The target is DNA polymerase subunit beta from Imperialibacter, and the sequence shown may be one domain of it.

Target sequence: MFVVDYISRREKEFSKVCSKNHVSKLYAFGSSVSNKFDAERSDIDLLVEINEADPVVKGSLLLDFLEDAELFFGRRVDMLTDQPIKNKILAENIERTKVLIYDREKQKVPA

Starting antibody, heavy-chain and light-chain variable domains: VH: EVQLVESGGGLMRPGGSLKLSCAASGFTFDDFHMSWVRQTPEKRLEWVAYITSLSTIIYYADTEKGRFTISRDNAKNTLYLQLSSLKIEDTAMYYCVRNDEEKDTMDYWGQGTSVTVSS VL: DIKMTQSPSSMYASLGERVTFTCKASQDVNNYLSWFQQRPGKSPKTLIYRATNLFDGVPSRFSGSGSGQDYSLTISSLEYEDMGVYFCLQVNPLTFTFGGGTKLELK

The two are predicted to dock like this:
């Protein structure tokens, strides 16, 4: 699985990108975690939770994280938030395929 | 010298729980991904669980789905495996294994800790 | 799931003999394959990574070859300390599948 292998080889850099932008949880989903992923051409689909109560500040963190994630992965990232998803088929596909790739609570304060 | 020392094995009844530990030394523990691998009485090797150096990614073999929990404490240089809802087929020698992602292999193995589950 | 098949389960050889172990994957594993030795009563030791590369401290009489679905481990001249069970492993960061092993016994 490309996304997970890519992160595992660059885990310290990835952890810094997530923590800098106050990410609490991050999932990859859909074709990004499937055998159909094209390492040269596919976009990465992410579902993100950002630890921020102020929606203006949260929006700024989300845009900054999108930019940093695209730099980290070296490709386009399609980013969804933790807001309710109206499309039932899409919501079910996300829930069925999602893979946890970052969780702030599982990160040990300096190892 | 890389050393991996497992402990916490024992004799259990089905449905019981154990927590296995692996003390690591001789290398920078938080630079390495780690695995648990078990060897059955029939001598087959089965990968059980994998955890990345900062616990970002955790993955389990399908046969252990929901029953086992891998964790690590990088401040203590210790890898853990919580075994729950033990079955007779979980009887095995459990090895702590270091993953080398540059070489794409399991490069160092401990001596193992024995888990026996019987009625 | 990838299935790794090692056969035969046992083989016999004499000291100084060339010995070859085989491992077949159910699909192409792109040389992400390792070989391990387990001496009697000991834990496994890594011999070969990425199909052909000798792990540190492994004697040069060991070599790995193959590609695609078919891989081999060769001992050019068998020594007494080479007795044990040899395992292959398909290695992917999130999925790891061992072969069933081949036991090497002295004639």
């Amino acid at each position: 699985m490309f996304v997970v292998d890519y992160i595992s080889r660059r885990e310290k850099e990835f952890s810094k990108v997530c923590s800098k932008n106050h990410v609490s949880k991050l999932y990859a989903f859909g074709s990004s975690v499937s055998n159909k992923f094209d390492a040269e051409r596919s976009d990465i689909d992410l579902l993100v939770e950002i630890n921020e109560a102020d929606p203006v500040v949260k929006g700024s963190l989300l845009l900054d994280f999108l930019e940093d994630a695209e730099l980290f992965f070296g490709r386009r990232v399609d980013m969804l938030t933790d807001q309710p998803i109206k499309n039932k088929i899409l919501a079910e596909n996300i829930e069925r395929t999602k893979v946890l790739i970052y969780d702030r609570e599982k990160q040990k304060v300096p190892a | 010298e890389v050393q991996l020392v497992e402990s916490g094995g024992g004799l259990m009844r089905p449905g019981g729980s154990l927590k296995l530990s692996c003390a690591a030394s001789g290398f920078t523990f938080d630079d390495f991904h780690m695995s648990w691998v078990r060897q059955t009485p029939e001598k087959r090797l089965e990968w059980v669980a994998y955890i990345t150096s900062l616990s970002t990614i955790i993955y389990y073999a399908d046969t252990e789905k929901g029953r086992f929990t891998i964790s690590r404490d990088n401040a203590k240089n210790t890898l853990y495996l919580q075994l729950s809802s033990l079955k007779i087929e979980d009887t095995a020698m459990y090895y702590c294994v270091r993953n080398d992602e540059e070489k794409d292999t399991m490069d160092y193995w401990g001596q193992g800790t024995s888990v026996t589950v019987s009625s | 799931d990838i299935k790794m098949t090692q056969s035969p389960s046992s083989m016999y050889a004499s000291l100084g003999e060339r010995v070859t172990f085989t491992c077949k994957a159910s699909q192409d594993v792109n040389n992400y394959l390792s070989w391990f030795q387990q001496r009697p009563g000991k834990s496994p030791k890594t011999l070969i990574y990425r199909a052909t590369n000798l792990f540190d401290g492994v004697p040069s009489r060991f070599s790995g070859s193959g590609s695609g679905q078919d891989y081999s481990l060769t001992i050019s001249s068998l020594e007494y300390e080479d007795m044990g069970v040899y395992f292959c492993l398909q290695v992917n960061p999130l999925t790891f599948t061992f072969g069933g092993g081949t036991k090497l016994e002295l004639k």

The structures and the verdicts on binding here were all computed, and no measured affinity stands behind them. Residues are numbered sequentially along each chain.

## Heavy-chain S55→R with light-chain L94→V

This variant paired two substitutions, heavy-chain S55→R and light-chain L94→V, and its predicted affinity was about level with the start, so the starting design remained the current lead. Heavy-chain S55, in CDR-H2, had rested against target K106. R55 instead used its side chain to hydrogen-bond the target backbone at K106 and K108. In CDR-L3, V94 still touched target V4, as L94 had. Elsewhere, the side chain of heavy-chain E101 lost its hydrogen bond to the backbone of target R9, which may have offset the arginine's gain.

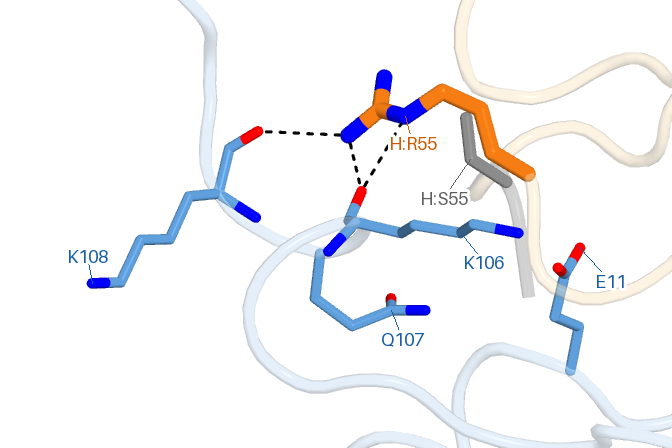
Close-up of heavy-chain S55→R near target E11, K106, Q107 and K108, with the old side chain in gray, the new one in orange and the target's residues in blue. Dashes in these pictures mark polar contacts in a single prediction; the text counts only contacts that most of the models share.

## Heavy-chain D104→L with light-chain L94→T

With heavy-chain D104→L and light-chain L94→T together, computed binding went down, and neither substitution was kept. Heavy-chain D104, in CDR-H3, had formed a salt bridge with target R9, while light-chain L94 had sat against target V4. The model could place neither replacement with confidence. Leucine has no charge to offer R9, a likely part of the loss, but the variant cannot divide the blame between the two positions.

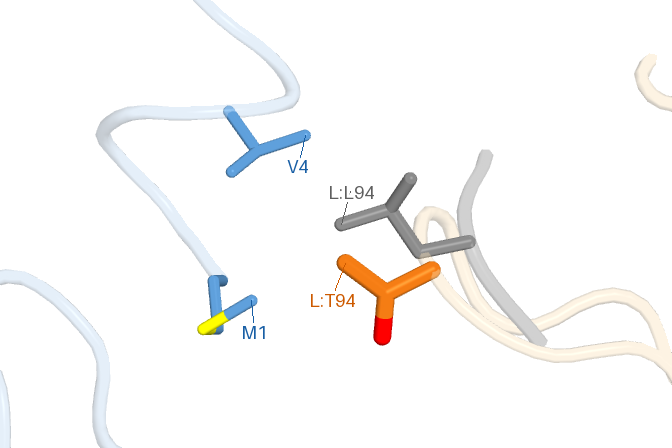
Close-up of light-chain L94→T near target M1 and V4.

## Heavy-chain S53→K

The substitution S53→K in CDR-H2 left predicted affinity roughly where it was, and the lead did not change. S53 had hydrogen-bonded target E11 through both its backbone and its side chain; K53 kept only the backbone bond. Other contacts vanished too: heavy-chain D31's salt bridge with K12, L54's backbone bond to Q107 and E101's side-chain bond to the backbone of R9. A positive charge near acidic E11 may have compensated, though no salt bridge appeared, so the contacts don't really explain the level result.

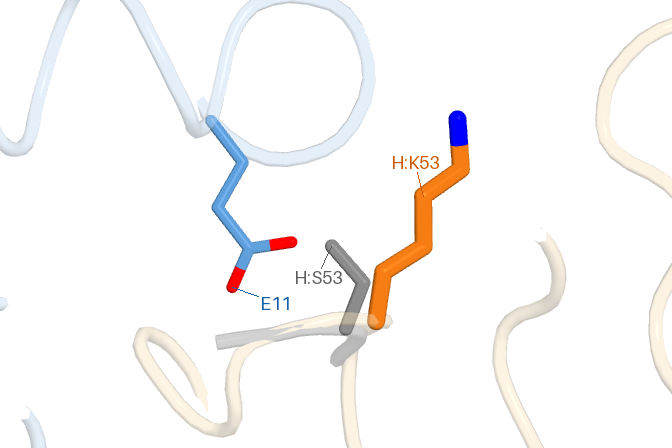
Close-up of heavy-chain S53→K near target E11.

## Heavy-chain T52→D

Replacing heavy-chain T52 with aspartate was expected to hurt binding badly, and the variant was dropped. T52, another CDR-H2 residue, had hydrogen-bonded target E11 through its side chain. No reliable position emerged for D52. The likeliest reason is charge: aspartate and E11 are both negative, so an uncharged partner was exchanged for one that should repel.

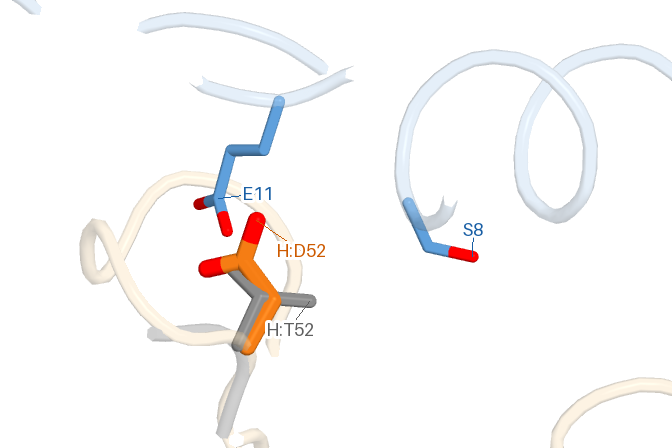
Close-up of heavy-chain T52→D near target S8 and E11, with the variant laid onto the earlier design's pose.

## Light-chain P93→V

For light-chain P93→V, the predicted effect was negative, though not among the most severe, and proline stayed. P93, in CDR-L3, had been in contact with target D5 at the edge of the interface. The model was unsure where V93 would go. Both residues are nonpolar and neither carries a charge, so simple chemistry doesn't account for the drop.

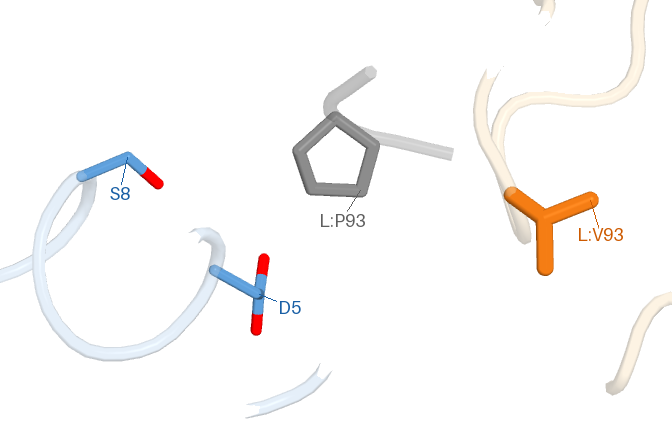
Close-up of light-chain P93→V near target D5 and S8, with the variant laid onto the earlier design's pose.

## Heavy-chain L54→H

The substitution L54→H in CDR-H2 was predicted to reduce affinity sharply, so leucine was retained. L54 had done two jobs: its backbone hydrogen-bonded target E11 and Q107, and its side chain lay against E11 and K12. H54 had no dependable placement in the model. Histidine is more polar than leucine, and may have been a poorer match for a spot that relied on nonpolar contact.

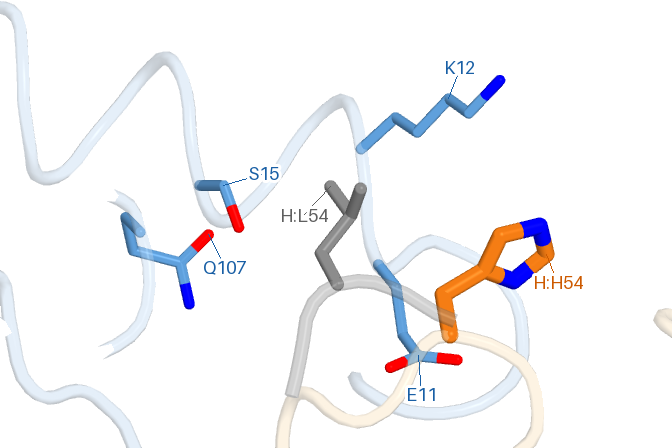
Close-up of heavy-chain L54→H near target E11, K12, S15 and Q107.

## Heavy-chain I57→N

Computed binding fell steeply with heavy-chain I57→N, and the substitution went no further. I57, at the far end of the same CDR-H2 stretch, had nestled against target V4 and I7, two greasy residues. The asparagine could not be positioned with any certainty. Its polar side chain probably gained too little there to repay what isoleucine's nonpolar surface had provided.

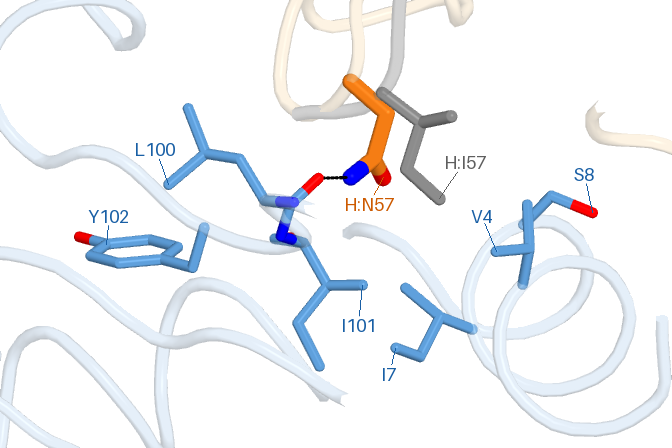
Close-up of heavy-chain I57→N near target V4, I7, S8, L100, I101 and Y102.

## Heavy-chain T56→F

Heavy-chain T56→F was expected to enhance affinity, and it became the current lead. T56 had hydrogen-bonded target E11 and Q107 through its side chain and touched E11 and F14. F56 gave up those side-chain bonds but kept its backbone bond to E11, and its ring spread over E11, S15, Y102, K106 and Q107. That broader contact is a plausible source of the gain. Heavy-chain D30 also picked up a salt bridge with K12, while E101 lost its side-chain bond to the backbone of R9.

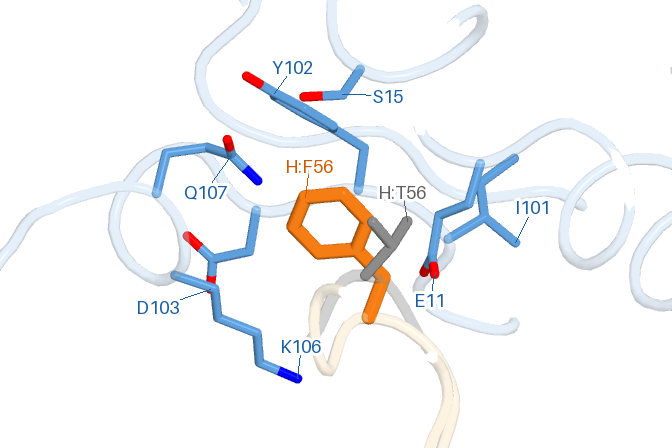
Close-up of heavy-chain T56→F near target E11, S15, I101, Y102, D103, K106 and Q107.

## Heavy-chain L54→R with I57→V

Two heavy-chain substitutions, L54→R and I57→V, were made on the F56 lead, and together they were expected to hurt binding severely; neither was carried forward. L54 had still been lying against target E11 and K12, and I57 against V4, I7 and S8. Neither new side chain settled into a trustworthy position. Arginine brings a positive charge close to K12, which may have contributed, but valine also offers less surface than isoleucine, and the pair can't be untangled.

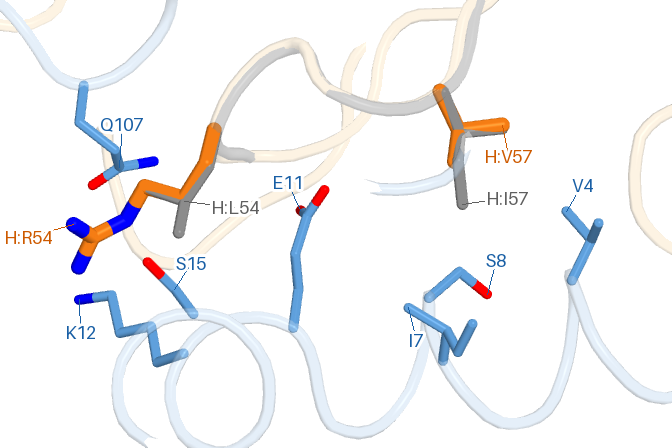
Close-up of heavy-chain L54→R and I57→V near target V4, I7, S8, E11, K12, S15 and Q107, with the variant laid onto the earlier design's pose.

## Heavy-chain F56→S with I57→F

This variant combined heavy-chain F56→S with I57→F, and computed binding went up, making it the current lead with both substitutions in place. S56 surrendered much of the phenylalanine's broad contact, but its side chain hydrogen-bonded target E11 and Q107, as the original threonine's had. F57 kept isoleucine's contacts with V4, I7 and S8 and added I101. The larger nonpolar ring may suit that greasy patch, although the two changes were never scored apart.

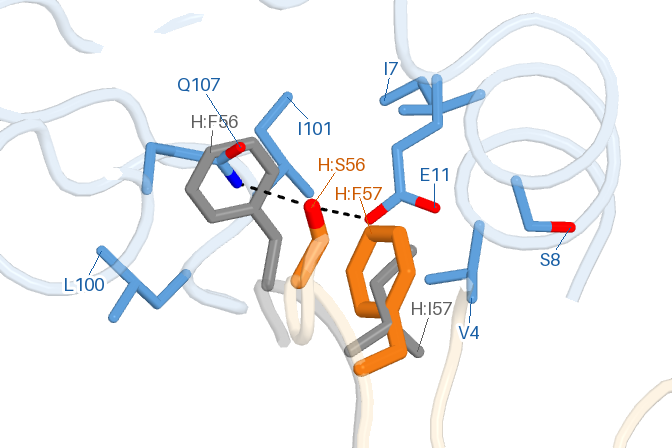
Close-up of heavy-chain F56→S and I57→F near target V4, I7, S8, E11, L100, I101 and Q107.

## Heavy-chain F57→W with D104→Y

For heavy-chain F57→W and D104→Y in combination, the predicted effect was strongly negative, and the lead stood. F57 had been touching target V4, I7, S8 and I101, and D104 had held its salt bridge with R9. Both replacements were left without a convincing pose. Tyrosine lacks aspartate's negative charge, and tryptophan may simply have been too large, but either change could have driven the fall.

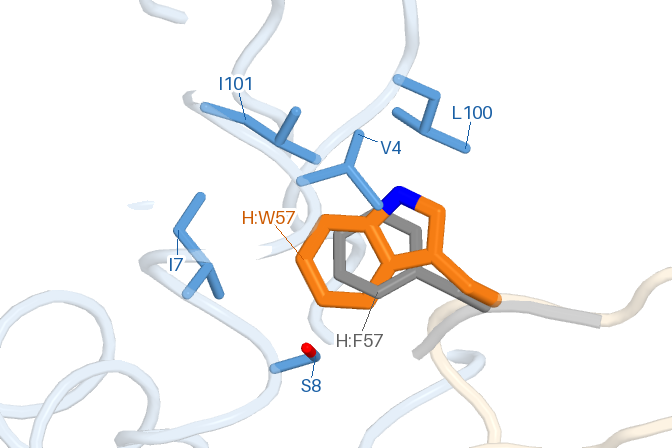
Close-up of heavy-chain F57→W near target V4, I7, S8, L100 and I101, with the variant laid onto the earlier design's pose.

## Heavy-chain S53→I

Heavy-chain S53→I was predicted to improve affinity, and isoleucine joined the lead. As with the earlier lysine, the backbone bond to target E11 survived while serine's side-chain bond to E11 disappeared. This time heavy-chain D30 gained a backbone hydrogen bond to K12. Isoleucine's added nonpolar surface may have helped, but the contacts listed at position 53 don't show how.

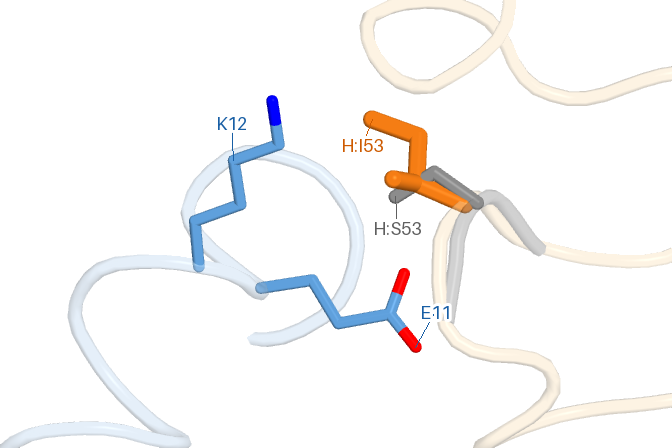
Close-up of heavy-chain S53→I near target E11 and K12.

## Heavy-chain D30→E with D104→G

The substitutions here were heavy-chain D30→E, in CDR-H1, and D104→G, in CDR-H3; computed binding went down, and both were left behind. E30 kept the salt bridge with target K12 and lay against it, but lost D30's backbone bond. I53 gained contacts with E11 and K12, while light-chain P93 lost its contact with D5. G104 made no lasting contact with the target. Glycine cannot replace aspartate's charge opposite R9, which probably mattered, though D30→E may have played a part.

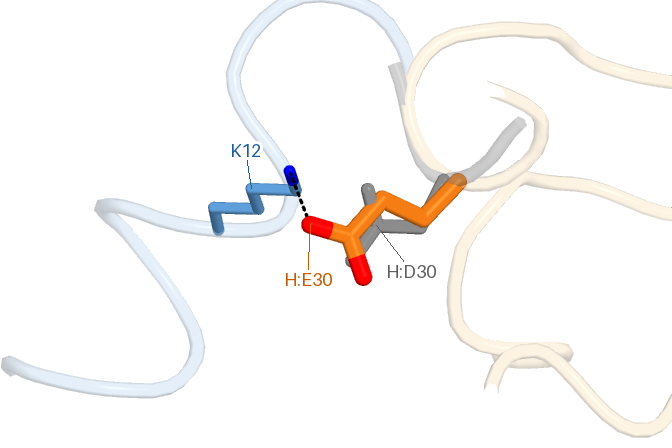
Close-up of heavy-chain D30→E near target K12.

## Heavy-chain E101→T

With heavy-chain E101→T, computed binding went up, and the variant became the current lead. E101, in CDR-H3, had hydrogen-bonded target R9 through its backbone, but its negative side chain sat close to the equally negative D5. T101 kept the backbone bond. Relief from that like-charge repulsion is the most likely explanation.

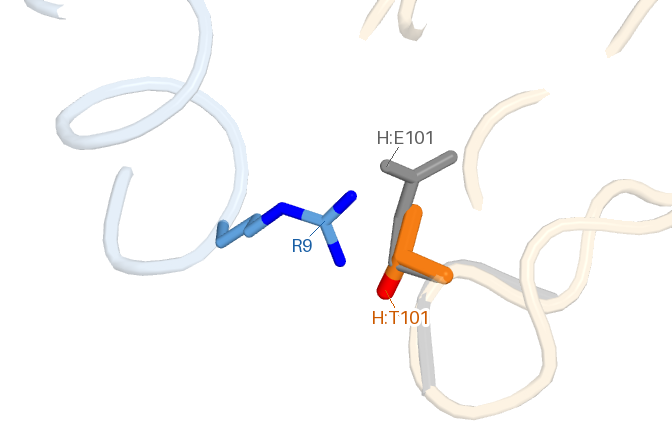
Close-up of heavy-chain E101→T near target R9.

## Heavy-chain T52→K with F57→L

Heavy-chain T52→K and F57→L, tried together, were expected to reduce affinity drastically, so the lead was unchanged. T52 had hydrogen-bonded target E11, and F57 had covered V4, I7, S8 and I101. The model settled on no clear placement for K52 or L57. Lysine's charge is opposite to E11's, yet that did not rescue the pair; leucine's loss of the aromatic ring may have contributed, but the two effects can't be separated.

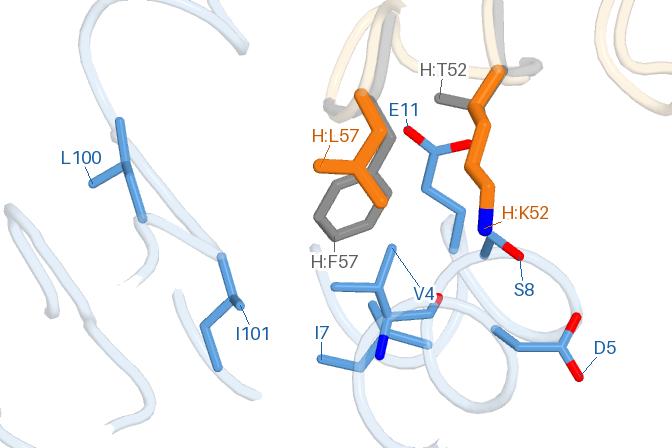
Close-up of heavy-chain F57→L and T52→K near target V4, D5, I7, S8, E11, L100 and I101, with the variant laid onto the earlier design's pose.

## The final design

The best design overall was the E101→T variant. It differed from the start by heavy-chain S53→I, T56→S, I57→F and E101→T, and its predicted affinity was far higher.

Final antibody, heavy-chain and light-chain variable domains: VH: EVQLVESGGGLMRPGGSLKLSCAASGFTFDDFHMSWVRQTPEKRLEWVAYITILSSFIYYADTEKGRFTISRDNAKNTLYLQLSSLKIEDTAMYYCVRNDTEKDTMDYWGQGTSVTVSS VL: DIKMTQSPSSMYASLGERVTFTCKASQDVNNYLSWFQQRPGKSPKTLIYRATNLFDGVPSRFSGSGSGQDYSLTISSLEYEDMGVYFCLQVNPLTFTFGGGTKLELK

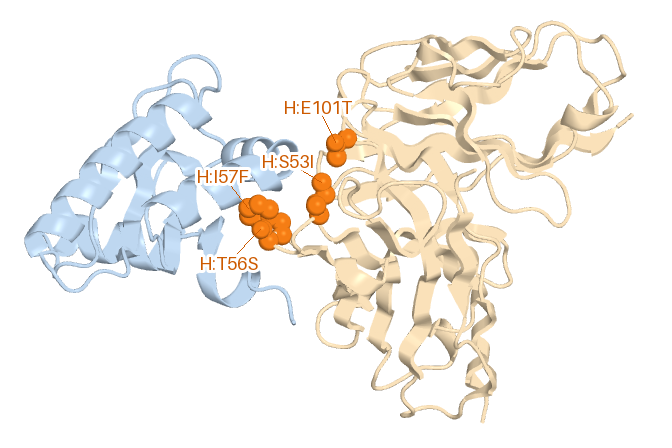
The whole final complex, with the target in pale blue, the binder in pale orange and the side chains that differ from the start as orange spheres.

## What this target wants from a binder

The predictions favor a heavy-chain-led interface centered on CDR-H2. Position 57 faces the greasy patch of target V4, I7 and I101 and calls for a large nonpolar side chain: phenylalanine did best, though it arrived with a second change, while polar asparagine failed alone. Position 54 favors leucine, and histidine there was costly.

Around target E11, the predictions support threonine at 52 and advise against aspartate. Position 56 was more tolerant: phenylalanine beat threonine, and serine worked alongside F57. At 53, isoleucine was favored, while lysine gained nothing.

For CDR-H3, an aspartate at 104 is the sensible choice opposite R9. Every replacement coincided with a loss, but always with another substitution present. At 101, an uncharged threonine is preferable to a glutamate near D5. Negative residues at 30 and 31 suit K12. On the light chain, P93 is best kept, while the evidence at 94 is less clear because it never changed alone.